# Mutating a helical minibinder against an EF-hand protein

The starting design is a 94-residue helical minibinder that sits against an EF-hand domain-containing protein from Streptomycetaceae.

Target sequence: MGRNEGPKLTRVVQTCSAHPSQWSAWTADGQYLFLRYRHGEGCVEWHPGPEDDADTAESWNEGLSGLLIEWDDGSGNGVIGLEDFLAAAGLVLAPGALVS

Starting design: SKKIVRILLKVANYVKEELEILKNGKAKSKEDARARREKAKRFIRGIWMKAAKLEGEEKAQLQRLLDEYEDAKKVGKKLEKVKKVIAFLEKALN

A model of the two together, with the target as the first chain:
């Protein structure tokens, strides 16, 4: 049901608060997303996950990660709130999502 | 953990290799040069992602070095900065 309505995030963990702002995020089906905002550039990348050994340099060369979206808002900012990041990225939190 | 540091060191060396190719004019075309720059960019972001698993001053120092790398504009300067990242990671393994 979530796939027909687009991906929703069930867990989001801030990993860096500023310069850059970064989060780890997971979709309902367990897909890990890396979220980053630096110098006005936002990006969302998919990866096997920070705990997965397949997420090595060799597996990155093999295409086991990729860019979902990237934008530049023209600022030099390195701080953005999660809500603003998600809106810019076209991502939403699932009801009951764990945010920390 | 030393496992994460070993992974980061391997990735940092791949970035160094791409930058050496670019600096020495060994890219085979403009398209190849662009692909190599994008690969280095993605791999540096990968180091940032994995750095989240480090703690304390080790994490802070690595992040400062990565920030200096990303602030550098020219390939030669980026190469100098990634060598500092590599040296830091090598020291962290010992």
């Amino acid at each position: 049901m979530g796939r027909n309505e687009g991906p929703k995030l069930t867990r989001v963990v801030q990993t860096c608060s500023a310069h850059p702002s970064q989060w780890s995020a997971w979709t309902a089906d367990g897909q890990y997303l890396f979220l980053r905002y630096r110098h006005g550039e936002g990006c969302v990348e998919w990866h096997p996950g920070p705990e997965d050994d397949a997420d090595t340099a060799e597996s990155w060369n093999e295409g086991l990660s990729g860019l979902l979206i990237e934008w530049d808002d023209g600022s030099g900012n390195g701080v953005i709130g999660l809500e603003d990041f998600l809106a810019a990225a076209g991502l939403v939190l699932a009801p009951g999502a764990l945010v920390s | 953990s030393k496992k994460i540091v070993r992974i980061l060191l391997k990735v940092a060396n791949y970035v160094k290799e791409e930058l050496e190719i670019l600096k020495n004019g060994k890219a085979k075309s403009k398209e190849d040069a662009r692909a190599r720059r994008e690969k280095a960019k993605r791999f540096i972001r990968g180091i940032w992602m994995k750095a989240a698993k480090l703690e304390g001053e080790e994490k802070a120092q690595l992040q400062r070095l990565l920030d200096e790398y990303e602030d550098a504009k020219k390939v030669g300067k980026k190469l100098e900065k990634v060598k500092k990242v590599i040296a830091f990671l090598e020291k962290a393994l010992n």

Every structure and outcome here expresses a computational prediction of the interface, not a laboratory measurement.

The binder's helix 1 lies against target A57, E58 and W60. Helix 2 runs from target W60 and N61 across a strand surface that includes Y32 and F34, while acidic side chains on helix 3 meet target R36 and R38. Each design is compared with the reference, the best design so far, and a mutation is carried forward only if it improves on that reference.

## M49Q

As a variant of the starting design, M49Q is predicted to be about as effective a binder. On helix 2, methionine rests against target Y32, F34 and H47. Glutamine gives up H47 but keeps the other rings and hydrogen bonds to Y32. Binder R42 also trades a hydrogen bond to the target W60 backbone for contact with target G66. Gains and losses appear to balance, and M49 stays.

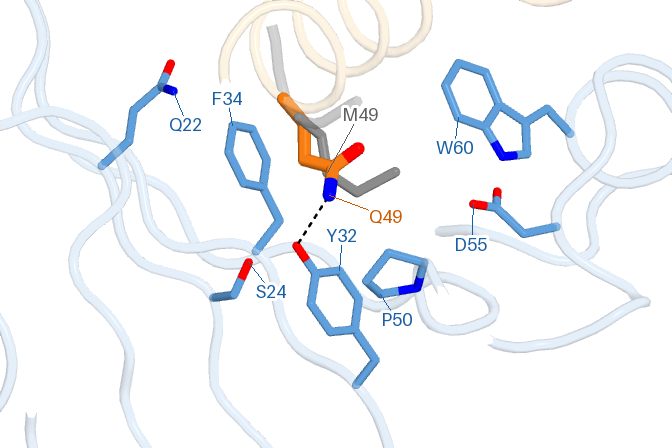
M49Q near target Y32 and F34, with the old side chain gray, the new one orange and target residues blue. Dashes in these pictures mark polar contacts in a single prediction; the text follows the consensus of the predictions, so the two can differ.

## K50Q

Following K50Q, the complex shows essentially unchanged predicted binding. The helix 2 lysine forms a salt bridge with target D55 and a hydrogen bond to the target P50 backbone. Glutamine instead leans on target W60, which may compensate. The reference keeps K50.

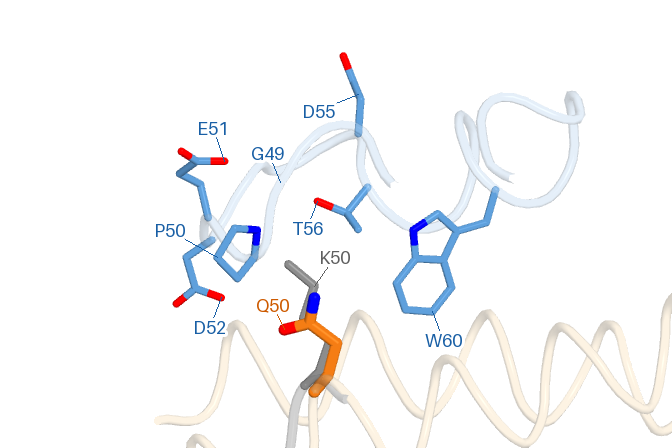
K50Q among target P50, D55 and W60.

## K39S

Swapping in K39S is expected to leave a far weaker binder. The helix 2 lysine hydrogen bonds to target N61, and serine is probably too short to do so. The design has no reliable placement on the target.

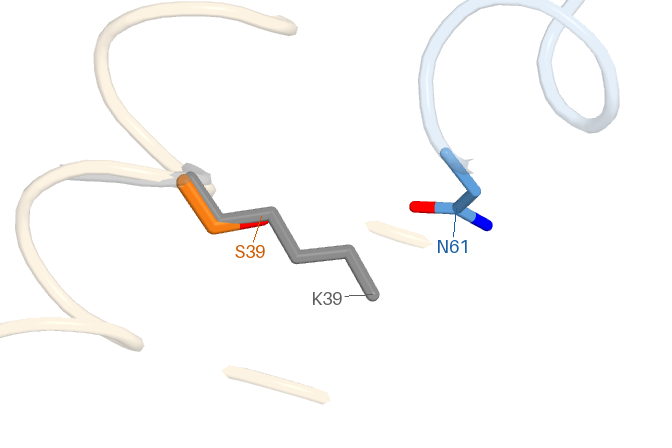
K39S beside target N61, overlaid on the reference pose.

## W48F

The binder bearing W48F is predicted to engage the target far less tightly than the reference does. The helix 2 tryptophan lies against target P20 and Q22. With phenylalanine the binding arrangement becomes uncertain, perhaps because the smaller ring covers too little of this surface.

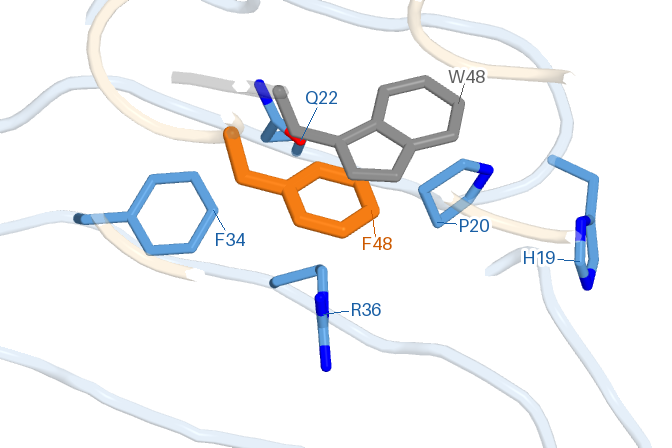
W48F near target P20 and Q22.

## W48Q

The computed verdict on W48Q is that it strongly destabilizes binding. No dependable model of the complex emerges. Since neither a polar amide nor a smaller aromatic ring substitutes, target P20 and Q22 seem to favor the broad indole of tryptophan.

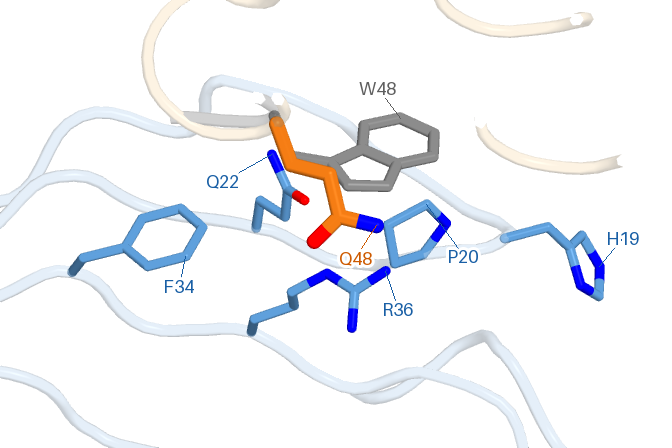
W48Q near target P20 and Q22, overlaid on the reference pose.

## E70V

As a variant of the reference, E70V is a much weaker predicted binder. Binder E70, on helix 3, forms salt bridges with target R36 and R38 and lies along the latter. Valine has no charge to offer these arginines, which may be why the design cannot be placed with confidence.

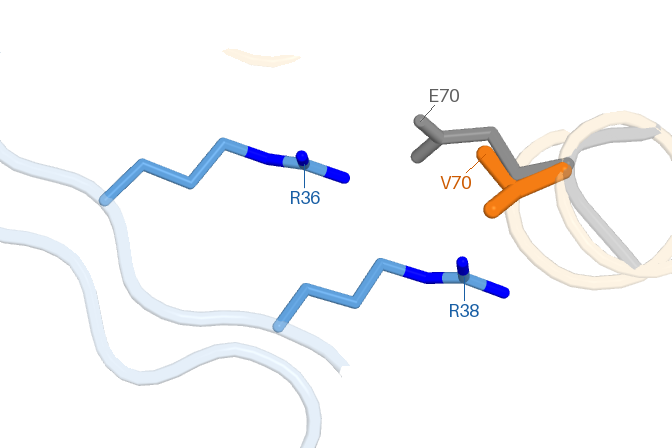
Binder E70V by target R36 and R38, overlaid on the reference pose.

## Q63R

Following Q63R, the modelled complex shows improved binding. The helix 3 glutamine makes no consistent contact with the target, whereas arginine hydrogen bonds to the backbone of target H19. Its length and guanidinium group plausibly bring this loop within reach. The Q63R design becomes the reference.

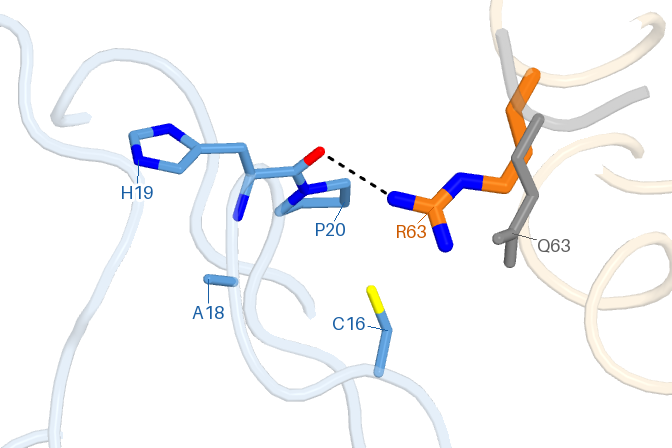
Q63R beside target A18, H19 and P20.

## D71K

Introducing D71K is expected to weaken binding greatly. The helix 3 aspartate pairs with target R38, so lysine would replace attraction with repulsion. This is an inference, as the design's position is unresolved.

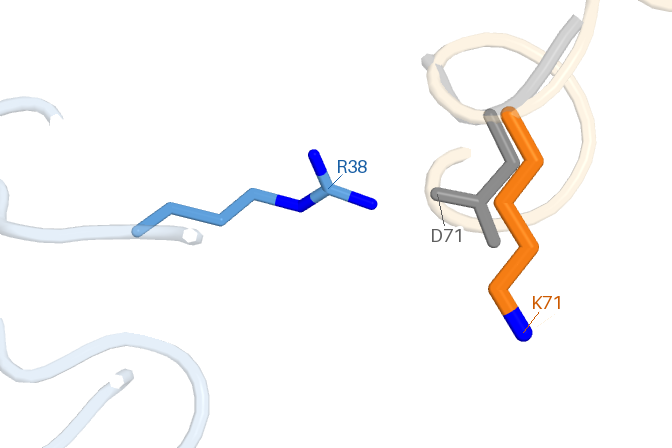
D71K by target R38, overlaid on the reference pose.

## K39M

With K39M, the binder is predicted to hold the target far less tightly than the reference does. Methionine approaches lysine in length but cannot donate its hydrogen bond to target N61, and no clear binding arrangement results. Together with K39S, this suggests that the position needs both reach and a donor group.

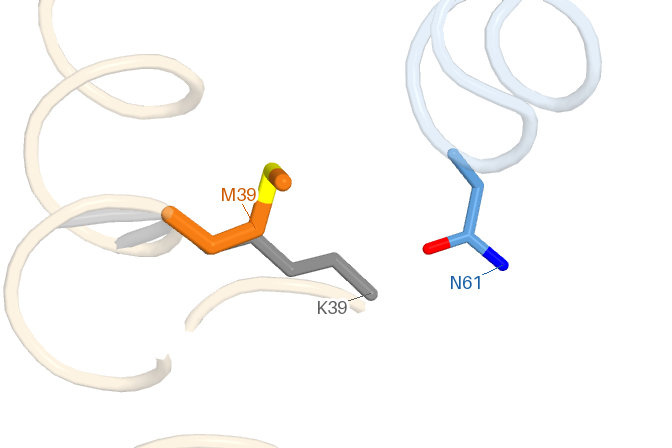
K39M beside target N61, overlaid on the reference pose.

## G46Y

G46Y is computed to be strongly destabilizing for binding. The helix 2 glycine only grazes target W60. Tyrosine presses against that ring and hydrogen bonds to target D55, but binder V11 loses contact with target W60, and binder E70 loses its salt bridge to target R38. The added bulk probably shifts the binder, so local gains cost contacts elsewhere.

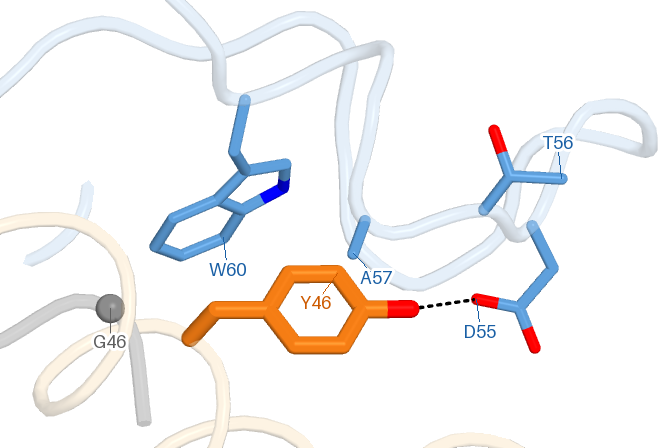
G46Y near target D55 and W60.

## F43E

The F43E variant of the reference is a far weaker binder in the prediction. On helix 2, phenylalanine nestles against target W60 and N61. A carboxylate likely makes a poor partner for the tryptophan ring, although the resulting complex is too uncertain to show this.

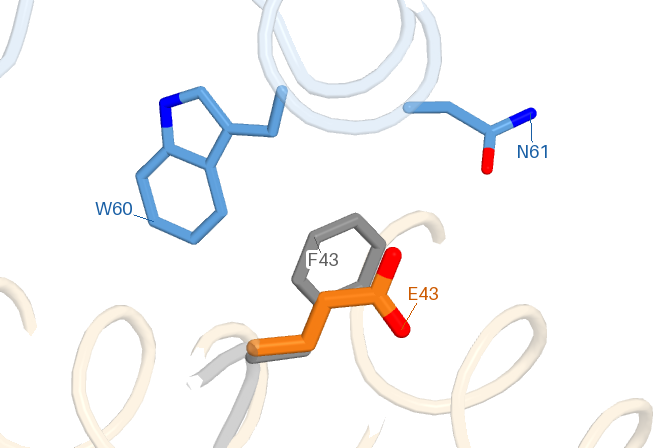
F43E by target W60 and N61, overlaid on the reference pose.

## R63K

After R63K, the complex shows severely impaired predicted binding. Lysine keeps the charge but lacks the guanidinium that may secure arginine's hydrogen bond to the target H19 backbone. The design has no trustworthy placement, and that bond alone does not explain so large a loss.

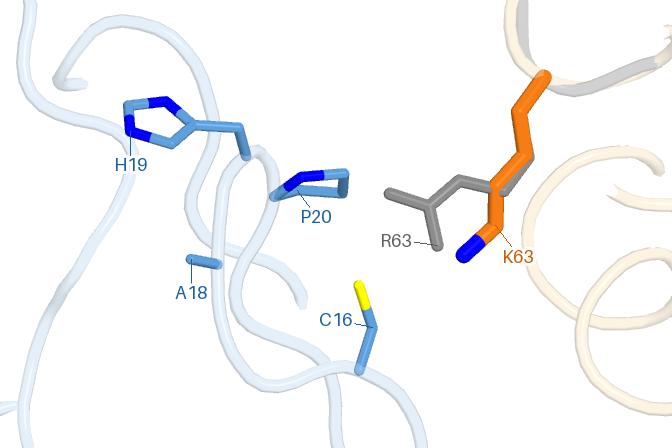
R63K near target A18 and H19, overlaid on the reference pose.

## K10R

Swapping in K10R is predicted to leave a much weaker binder. In the reference, this helix 1 lysine touches target A57 and forms a salt bridge with target E58. Arginine preserves the charge, yet the binder's position becomes uncertain. The contacts offer no clear reason.

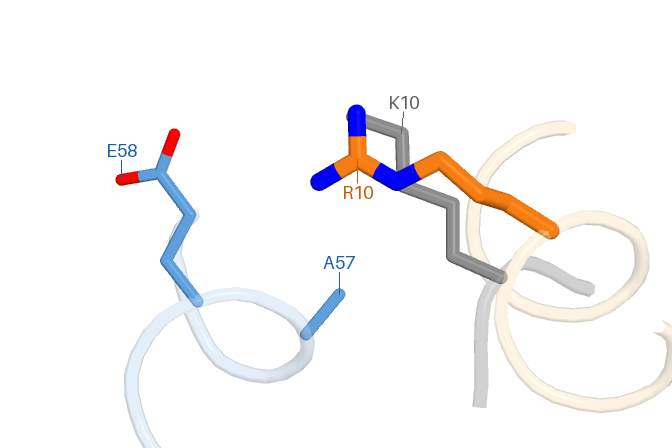
K10R beside target A57 and E58.

## M49D

The binder bearing M49D is expected to engage the target far less tightly than the reference does. The reference methionine sits among target Y32, F34, H47 and W60, and aspartate yields no well-defined complex. Because neutral glutamine is tolerated in the starting design, the likely problem is a short, charged side chain among these rings.

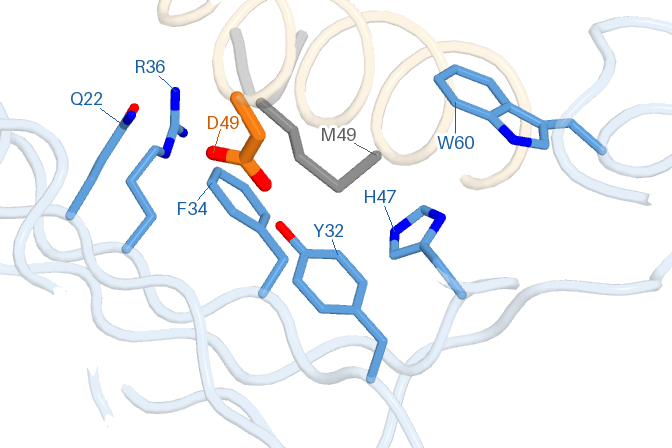
M49D among target Y32, F34, H47 and W60, overlaid on the reference pose.

## K59R

The prediction rates K59R as strongly destabilizing for binding. The helix 3 lysine merely brushes target T15, yet the arginine design cannot be positioned reliably. So slight a contact leaves the result unexplained.

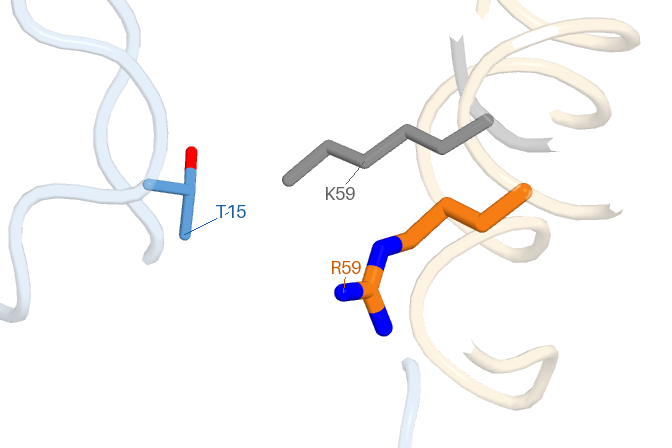
K59R near target T15.

## A52P

As a variant of the reference, A52P is a far stronger predicted binder. Proline rests on target T15 just as alanine does, but nearby binder W48 gains a backbone hydrogen bond with target Q22 and contact with target R36. Proline restricts the backbone and often disrupts helices, but here, late in helix 2, it may help seat the preceding turn. This design, carrying Q63R too, becomes the reference.

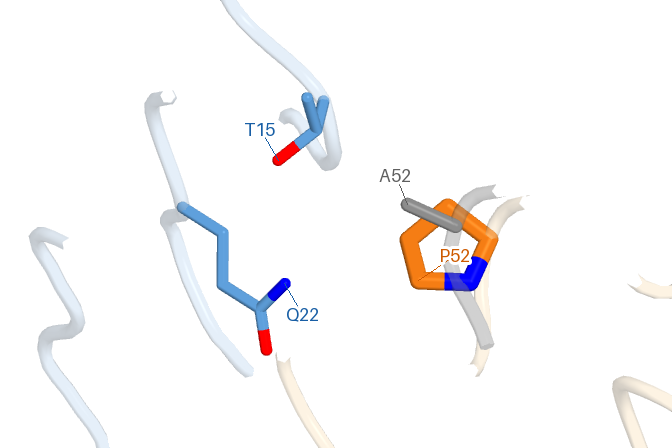
A52P beside target T15 and Q22.

## F43K

Following F43K, modelled binding is greatly impaired. Lysine hydrogen bonds to target N61 but gives up phenylalanine's packing against target W60 and N61. The new bond apparently cannot repay that loss.

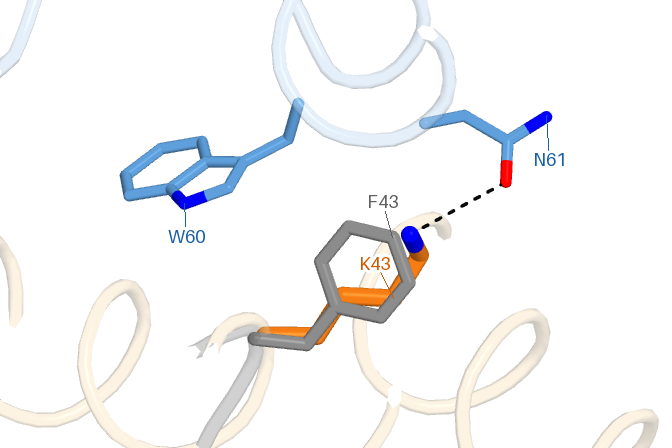
F43K by target W60 and N61.

## F43N

Introducing F43N is expected to leave a far weaker binder. Asparagine also hydrogen bonds to target N61 without covering target W60, while binder R42 shifts from target G66 to S65. Lost aromatic packing is again the likely cause.

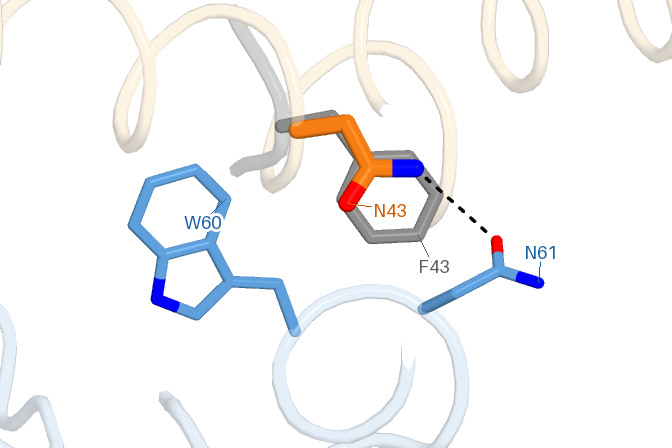
F43N beside target W60 and N61.

## F43Y

The binder bearing F43Y is predicted to engage the target much less tightly than the reference does. Tyrosine retains the ring, yet no convincing arrangement emerges. Its hydroxyl may be crowded or lack a partner near target W60 and N61. All the replacements at this position are consistent with a snug site that prefers a nonpolar ring.

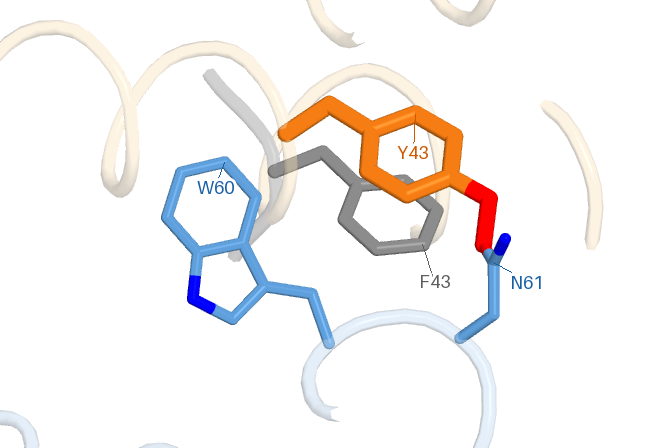
F43Y near target W60 and N61.

## A52P/Q63R

The best design overall carries A52P/Q63R. It is predicted to bind far better than the starting design, and its interface is modelled with confidence.

Final design: SKKIVRILLKVANYVKEELEILKNGKAKSKEDARARREKAKRFIRGIWMKAPKLEGEEKAQLRRLLDEYEDAKKVGKKLEKVKKVIAFLEKALN

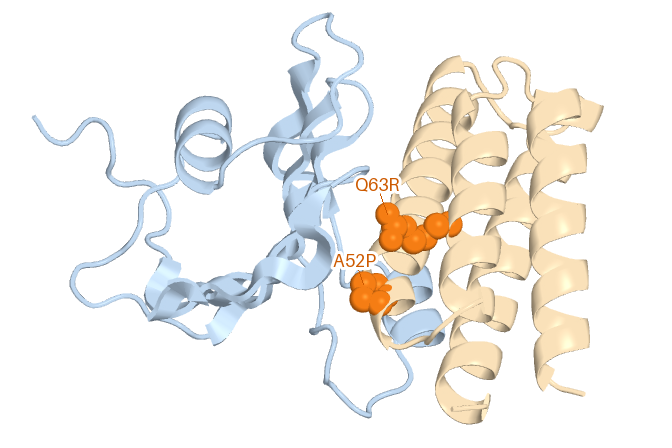
The final complex, with the target pale blue, the binder pale orange and the A52P/Q63R side chains as orange spheres.

## What this target wants from a binder

The predictions favor a largely nonpolar face on binder helix 2: F43 against target W60, the large ring of W48 against target P20, and a long, uncharged side chain at position 49 against target Y32 and F34. They also favor proline at binder position 52, beside target T15.

Around this face, the preferred polar contacts join binder K39 to target N61, binder K10 to target E58, and binder R63 to the backbone of target A18 and H19. Binder E70 and D71 are best kept acidic, opposite the patch formed by target R36 and R38.

On the binder, the predictions argue against tyrosine's bulk at position 46, added polarity at 43 and aspartate at 49. They also disfavor exchanging lysine and arginine at 10, 59 and 63, where preserving the charge does not preserve predicted binding.